Researcher: The target is translation initiation factor 1A from a Candidatus Lokiarchaeota archaeon.

Target sequence: MPSRKSNKNSPHTTRRVRLPDRQDDEMFALVIEIYGGDRMLLKCEDGVTRIGIIRGKIRKRMWCRLGDIVLCIPWDWETKVKGKKEKALIVWRYTRTQVYWLENNGYLNEHLDLNNI

Starting minibinder: QTEAERLIDELIEELISMSQEEYRRQAEELFEEQFAELLEELKRYGASEEEMAELIRYFEDQALRYVKAGIVSNERYDRLNEGADALSDVIDRV

The predicted pose of the binder on its target:
């Protein structure tokens, strides 16, 4: 096993792309519609469509567009009501190069592709 | 091509041309001076926050083109992502 120290012959580098913290129920989501302001429609990696809401304190890279990949946390405290969409809190937006990395490393499933919507 | 887009192209080329050691030494100064000056200029021209955010999108799109065209090292890949984060952080401060 290689040591945690970098070897000259090891191509492995420290990963820079944030992954979902599954203990906090973070998941990937695809932006499929922009409602305006801080709201948009998300297709989440569990297949559920949710209304994504940006936290008011977090403005970094929250200018989302159709087709962006985000991290979100499902807003589970509301009772599920027939015909009412679930909500999720958007906590991160990926750059294009980060999405490319995620795709190449197999992190994005079929729900996260605009062609499948 | 706008003047702002040209400046962003020049910034991307500078970031990808640096050695890793040079990047570690100079990156904060580069971002503070070039990003702050760019954003102050855009504010003088009356650009909205949304218009400035479109420059982040332009940076990301051009960075992806460089990654796809040349398959760059992980360090260079990381620098481009960090650049987009830094630009977004500067916009948040302004």
């Amino acid at each position: 096993m290689p040591s945690r120290k970098s070897n000259k012959n090891s191509p492995h580098t420290t990963r820079r792309v944030r992954l979902p913290d599954r203990q906090d129920d973070e998941m990937f989501a695809l932006v499929i519609e922009i409602y305006g302001g801080d709201r948009m429609l998300l297709k989440c990696e569990d297949g559920v469509t949710r209304i994504g809401i940006i936290r008011g304190k977090i403005r970094k890279r929250m200018w989302c567009r159709l087709g962006d990949i985000v991290l979100c946390i499902p807003w589970d405290w509301e009772t599920k009501v027939k015909g009412k969409k679930e909500k999720a809190l958007i906590v991160w937006r990926y750059t294009r190069t980060q999405v490319y990395w995620l795709e190449n490393n197999g992190y994005l499933n079929e729900h996260l592709d605009l062609n499948n919507i | 091509q706008t003047e702002a887009e040209r400046l962003i192209d020049e910034l991307i080329e500078e970031l990808i041309s640096m050695s890793q050691e040079e990047y570690r030494r100079q990156a904060e100064e580069l971002f503070e001076e070039q990003f702050a000056e760019l954003l102050e200029e855009l504010k003088r021209y009356g650009a909205s926050e949304e218009e400035m955010a479109e420059l982040i999108r332009y940076f990301e799109d051009q960075a992806l083109r460089y990654v796809k065209a040349g398959i760059v090292s992980n360090e260079r890949y990381d620098r481009l992502n960090e650049g987009a984060d830094a630009l977004s952080d500067v916009i948040d401060r302004v």

Modeller: All structures and changes in binding here are computed, and none is confirmed by measurement.

Researcher: What does tryptophan in place of Glu49, in the binder's third helix, do?

Modeller: The starting design, our baseline, has no reliable placement on the target, so Glu49 has no known partner. The predicted effect is negative. The mutant doesn't settle on the target either, leaving no contacts to explain the result.

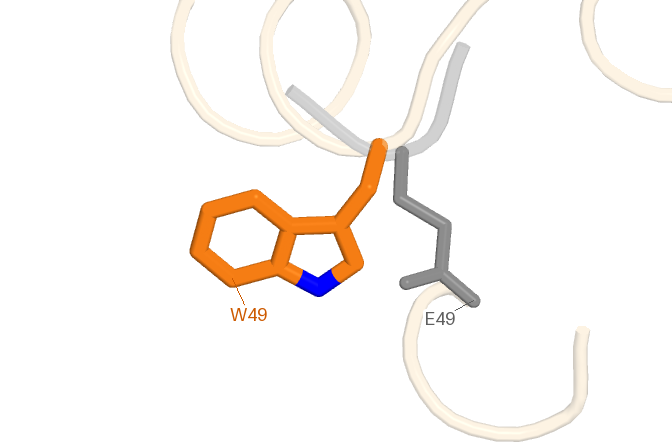
Tryptophan in place of Glu49, with the old side chain gray and the new one orange; target residues, blue in these close-ups, are too distant to appear. Each close-up shows one of several predicted models, with close polar atoms joined by dashes; some don't hold up in repeat predictions, and the text doesn't count them.

Researcher: How about phenylalanine in place of Ile71, in a binder loop?

Modeller: Ile71 likewise has no contacts we can trust. Predicted affinity is lower. The aromatic ring brings no dependable binding mode, and the cause is unclear.

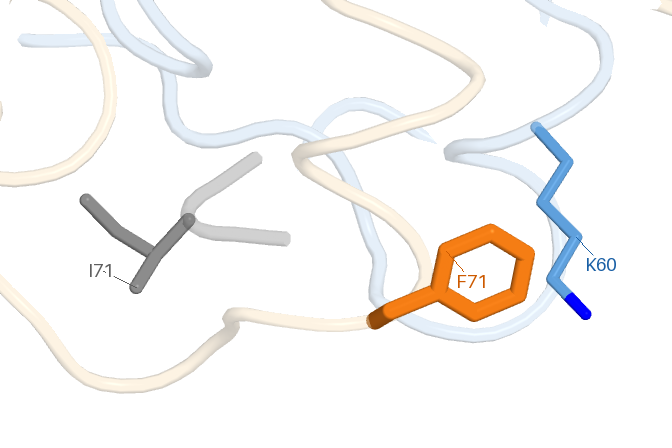
Phenylalanine in place of Ile71, with the target's Lys60.

Researcher: And leucine in place of Glu60, in the binder's third helix?

Modeller: The glutamate's partners are undefined in this baseline. The mutation is predicted to be deleterious. It trades a negative charge for a hydrophobic group, and the binder's position remains uncertain.

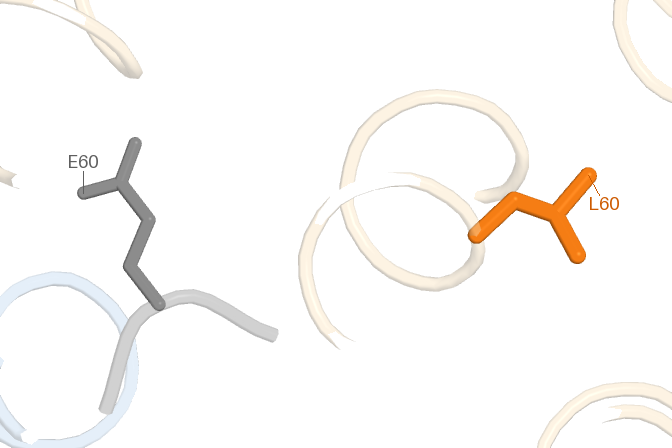
Leucine in place of Glu60, with no target residue close enough to show.

Researcher: What about asparagine in place of Tyr77, in the binder's fourth helix?

Modeller: No contacts can be assigned to the tyrosine here. With asparagine, predicted affinity is lower. A large ring gives way to a small amide, but without a credible complex I can't say what is lost.

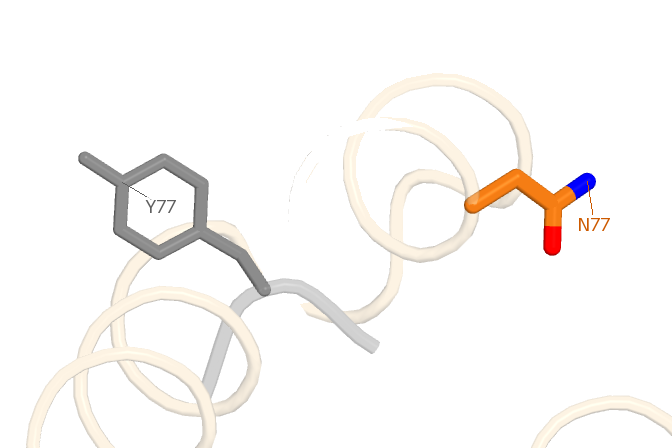
Asparagine in place of Tyr77, with no target residue within range.

Researcher: How does alanine in place of the binder's Glu54 fare?

Modeller: This third-helix glutamate has no established partner, and replacing it has a negative predicted effect. Alanine generally suits helices, yet no convincing interface appears. The baseline is still the starting design.

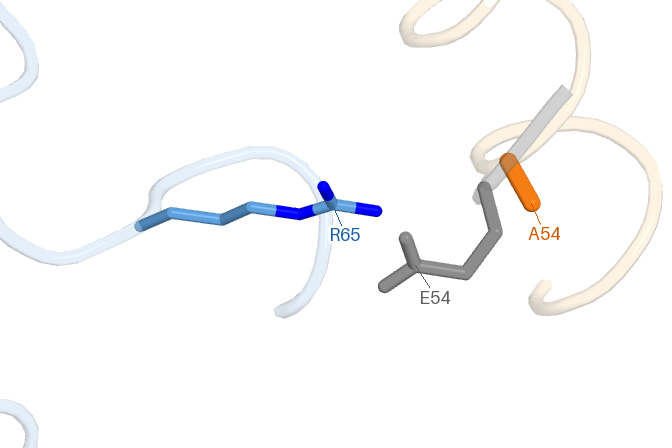
Alanine in place of Glu54, with the target's Arg65.

Researcher: What happens with tryptophan in place of Arg57, on the same helix?

Modeller: Arg57 has no dependable contacts. Predicted affinity is much higher, and this mutant becomes the baseline. The binder now takes up a well-defined position, with Trp57 hydrogen bonding to the backbone of the target's Trp63 and lying against the target's Arg65. An indole ring offers both a hydrogen-bond donor and a flat face for an arginine to rest on. Removing a positive charge beside Arg65 probably helps too.

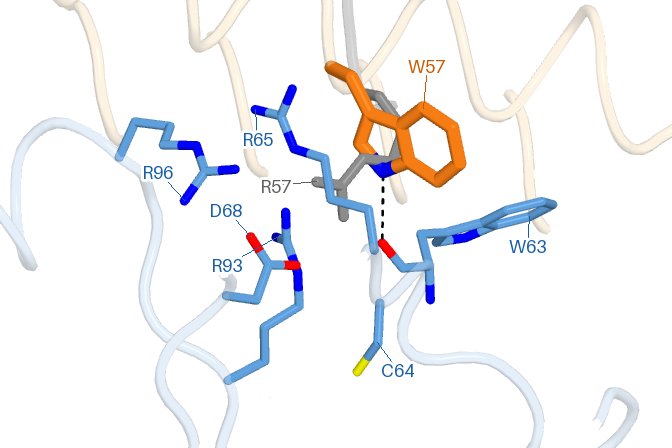
Tryptophan in place of Arg57, with target residues including Trp63, Cys64 and Arg65.

Researcher: From there, what about isoleucine in place of the binder's Leu64?

Modeller: Leu64, in the third helix, rests against the target's Arg96, Thr97 and Tyr100. The mutation is predicted to be deleterious. Isoleucine keeps those neighbors, but the binder's Glu60 loses its hydrogen bond to the target's Arg96 backbone. The binder's Ile91 also leaves the target's Trp63, and its Asp92 loses a backbone hydrogen bond to the target's Arg61. Branching closer to the backbone may alter how the helix sits.

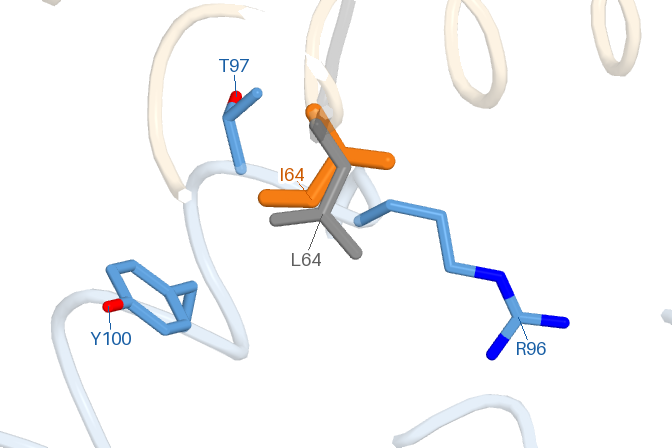
Isoleucine in place of Leu64, with the target's Arg96, Thr97 and Tyr100.

Researcher: And leucine in place of Asn81, in the binder's fourth helix?

Modeller: Asn81 hydrogen bonds to the target's Thr95 and Thr97. The predicted effect is strongly negative, and the complex is no longer well defined. Leucine is similar in size but can't make those bonds, so it likely leaves the threonines' polar groups unsatisfied.

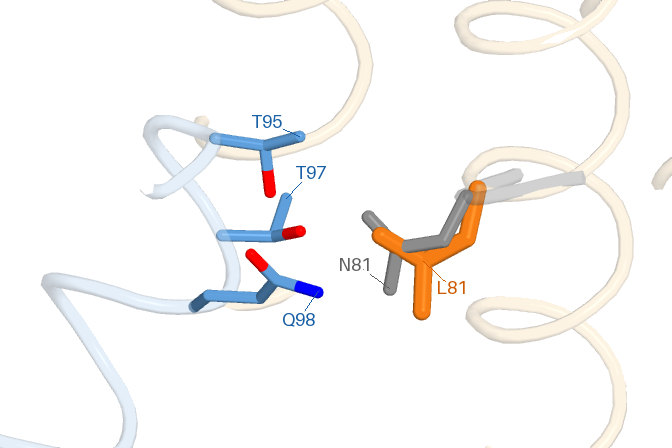
Leucine in place of Asn81, with the target's Thr95, Thr97 and Gln98.

Researcher: What does glutamine in place of the binder's Leu64 do?

Modeller: It replaces the side chain nestled against the target's Arg96, Thr97 and Tyr100. Predicted affinity is much lower, with no reliable docking. That patch probably needs a nonpolar partner, since burying an amide costs its interactions with water.

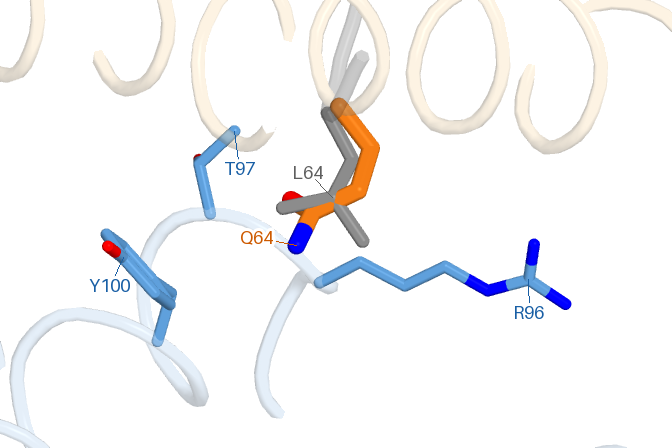
Glutamine in place of Leu64, with the target's Arg96, Thr97 and Tyr100.

Researcher: How about glutamine in place of Asp61, in the binder's third helix?

Modeller: Asp61 forms a salt bridge with the target's Arg65. The mutation is predicted to be strongly deleterious, and the binder loses its defined position. Glutamine is neutral and longer, which suggests that Arg65 needs a negative charge at about aspartate's reach.

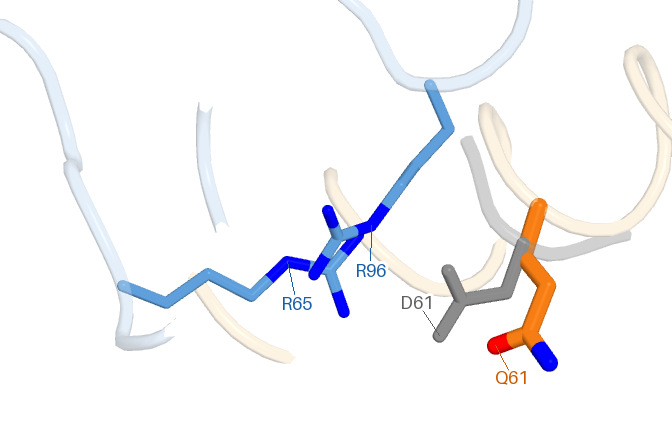
Glutamine in place of Asp61, with the target's Arg65 and Arg96.

Researcher: And leucine in place of the binder's Trp57?

Modeller: Trp57 bonds to the target's Trp63 backbone and leans on its Arg65. With leucine, predicted affinity is far lower, and the placement becomes uncertain. Leucine is uncharged too, so simply removing the original arginine isn't enough. The indole's donor, its broad face, or both appear to matter.

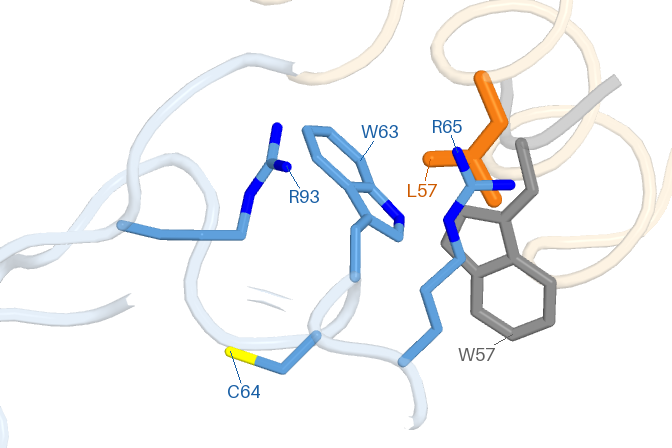
Leucine in place of Trp57, with the target's Trp63, Cys64, Arg65 and Arg93.

Researcher: What about tyrosine in place of the binder's Arg93?

Modeller: That arginine, at the end of the fourth helix, only grazes the target's Arg61. The predicted effect is strongly negative, and no trustworthy complex remains. So slight a contact doesn't account for a loss that large.

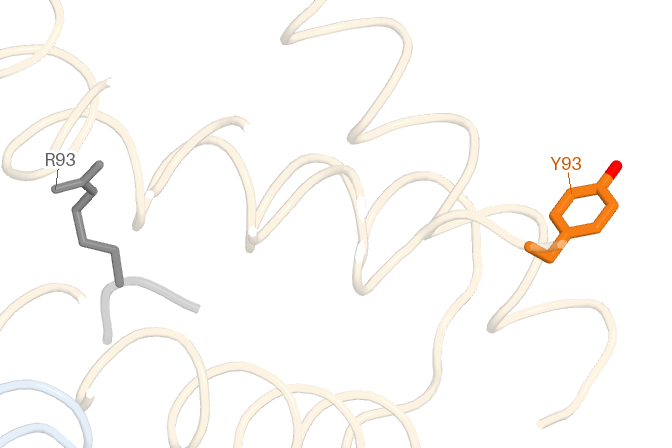
Tyrosine in place of the binder's Arg93, with no target residue near enough to draw.

Researcher: How does tyrosine in place of the binder's Asn74 fare?

Modeller: Asn74, early in the fourth helix, hydrogen bonds to the target's Arg16 and rests against it. Predicted affinity is much lower, and the mutant finds no clear binding mode. Tyrosine may be too bulky here, and its hydroxyl would reach well beyond the amide's position.

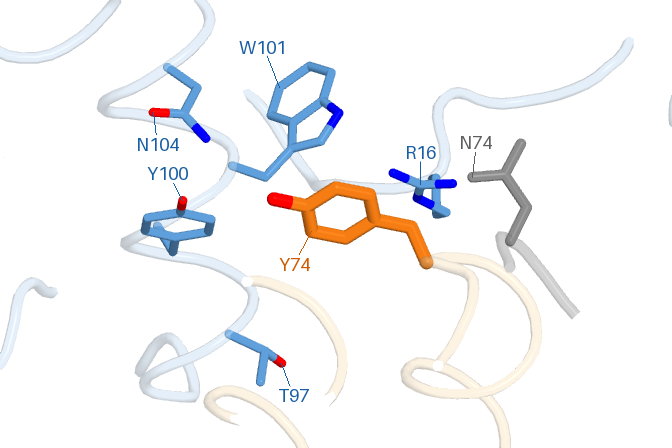
Tyrosine in place of Asn74, with target residues including Arg16, Tyr100 and Trp101.

Researcher: What about aspartate in place of the binder's Glu49?

Modeller: In this baseline, Glu49 makes a salt bridge with the target's Arg61. The mutation is predicted to be neutral, so we keep glutamate. The shorter aspartate loses the bridge and just brushes the target's Trp63. That bridge seems dispensable, at least while the negative charge stays.

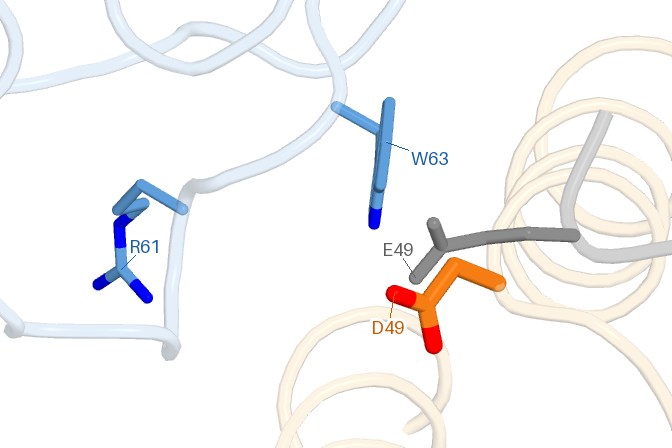
Aspartate in place of Glu49, with the target's Arg61 and Trp63.

Researcher: And glutamate in place of Tyr23, in the binder's second helix?

Modeller: Tyr23 has no consistent contact with the target. The predicted effect is strongly negative. Glutamate makes no lasting contact either, but the binder shifts, bringing its Asp78 and Glu82 against the target's Arg15. Its Tyr77 leaves the target's Arg16, and its Ile91 and Asp92 lose their backbone hydrogen bonds to the target's Arg61. The tyrosine may support the binder's own fold.

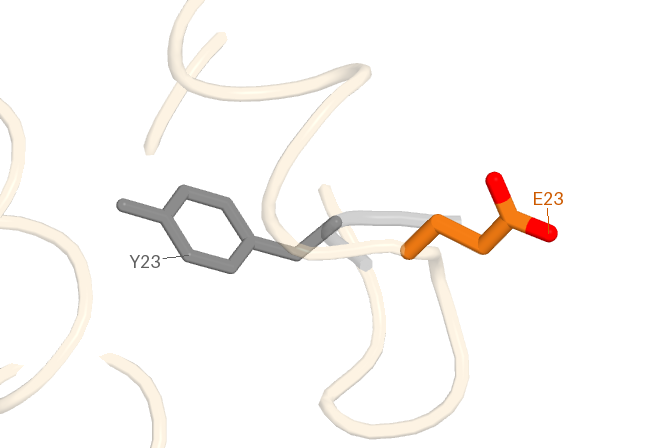
Glutamate in place of Tyr23, with no target residue close enough to show.

Researcher: What does isoleucine in place of Tyr23 do?

Modeller: It replaces the same binder tyrosine, which has no regular target partner. The mutation is predicted to be strongly deleterious, leaving the docking unresolved. Neither a charged nor an aliphatic residue stands in for the ring. A structural role would fit both results, though the interface contacts can't establish it.

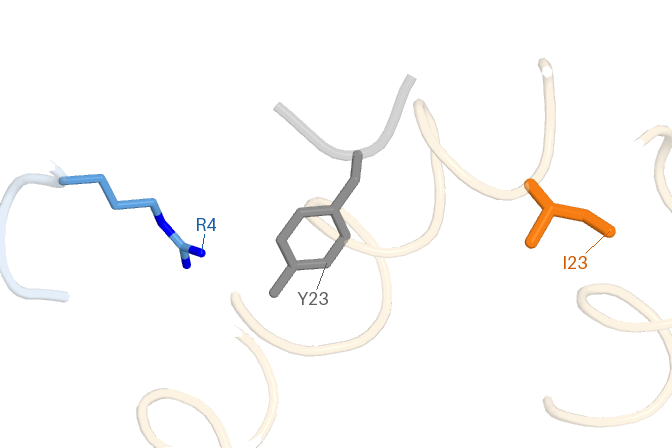
Isoleucine in place of Tyr23, with the target's Arg4.

Researcher: How about phenylalanine in place of the binder's Tyr77?

Modeller: Tyr77 lies against the target's Arg16 and Thr97 and hydrogen bonds to the backbone of its Thr97 and Gln98. Predicted affinity is higher, making this mutant the baseline. Phe77 keeps the packing and adds the target's Val17 and Trp101, although the tyrosine's hydrogen bonds go, as do the backbone bonds from the binder's Ile91 and Asp92 to the target's Arg61. Without its hydroxyl, the ring probably settles better among nonpolar neighbors. That fits the earlier result with asparagine, which has no ring.

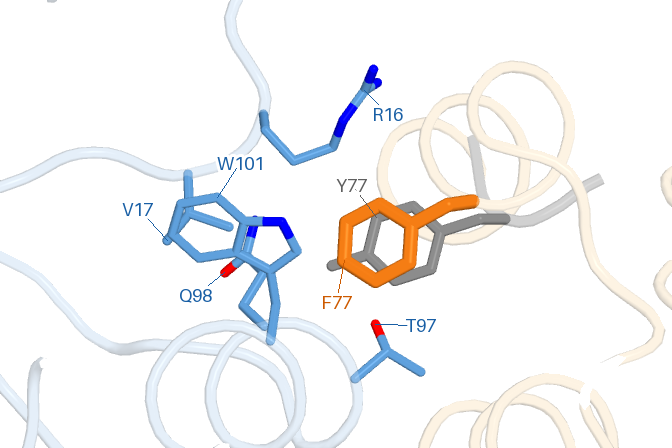
Phenylalanine in place of Tyr77, with the target's Arg16, Val17, Thr97, Gln98 and Trp101.

Researcher: And lysine in place of Ser88, in the binder's fourth helix?

Modeller: Ser88 makes only glancing contact with the target's Trp63. The mutation is predicted to be beneficial and joins the baseline. Lys88 sits near the target's Arg93, where like charges should repel, so its own contacts don't explain the gain. The binder's Ile91 does recover its backbone hydrogen bond to the target's Arg61. Lysine favors helices more than serine does and might steady this end of the binder.

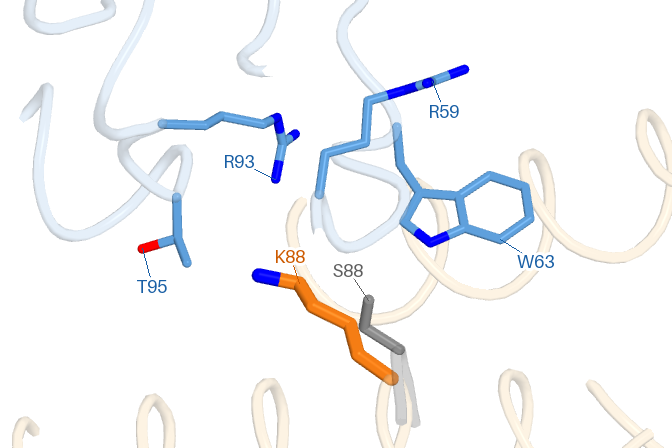
Lysine in place of Ser88, with the target's Arg59, Trp63, Arg93 and Thr95.

Researcher: What about lysine in place of the binder's Leu64?

Modeller: Leu64 still sits against the target's Arg96, Thr97 and Tyr100. Predicted affinity is far lower, and the complex loses its definition. Lysine would bring a positive charge into a packed site beside Arg96. Together with isoleucine and glutamine, this suggests that both leucine's shape and its nonpolar character matter.

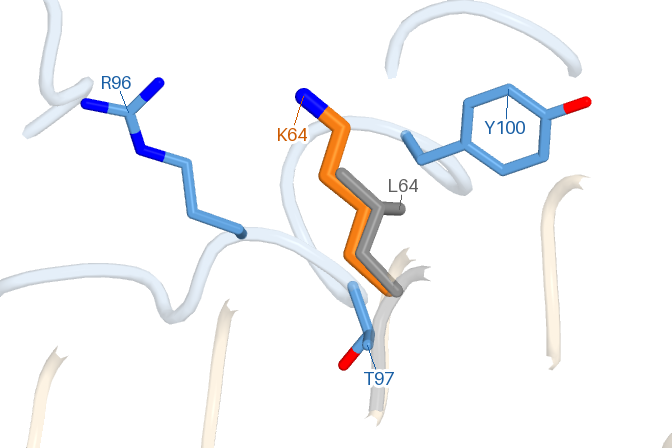
Lysine in place of Leu64, with the target's Arg96, Thr97 and Tyr100.

Researcher: Which design is best overall?

Modeller: The one with tryptophan in place of Arg57, phenylalanine in place of Tyr77 and lysine in place of Ser88. Its predicted affinity is much higher than the starting design's, and its modelled interface is well defined.

Final sequence: QTEAERLIDELIEELISMSQEEYRRQAEELFEEQFAELLEELKRYGASEEEMAELIWYFEDQALRYVKAGIVSNERFDRLNEGADALKDVIDRV

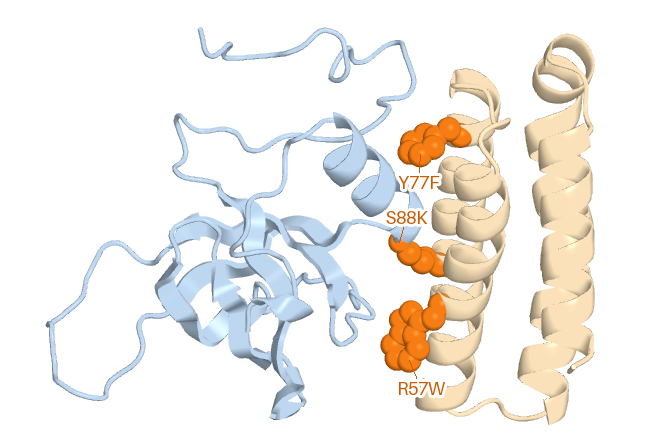
The whole final complex, with the target pale blue, the binder pale orange and the side chains that differ from the start as orange spheres.

Researcher: So what does this target want from a binder?

Modeller: The predictions favor aromatic and nonpolar anchors flanked by partners for the target's arginines, all carried on the binder's third and fourth helices. Binder position 57 calls for tryptophan, against the target's Arg65 and Trp63 backbone. Position 64 calls for leucine, against the target's Arg96, Thr97 and Tyr100. Position 77 does best with phenylalanine, among the target's Arg16, Val17, Thr97, Gln98 and Trp101.

Around these, they favor aspartate at binder position 61 for the target's Arg65, and asparagine at 74 and 81 for its Arg16 and its Thr95 and Thr97, respectively. In the final model, the binder's Glu60 also pairs with the target's Arg65 and Arg93, its Asp78 with Arg16, and its Asp92 with Arg61. Binder position 49 accepts either acidic residue, and lysine is preferred to serine at 88, for uncertain reasons.

The predictions argue against leucine or arginine at binder position 57, polar, charged or beta-branched residues at 64, a neutral replacement for Asp61, and large or nonpolar replacements for the interface asparagines. They also favor keeping the binder's Tyr23 and Arg93, even though these make little or no contact with the target.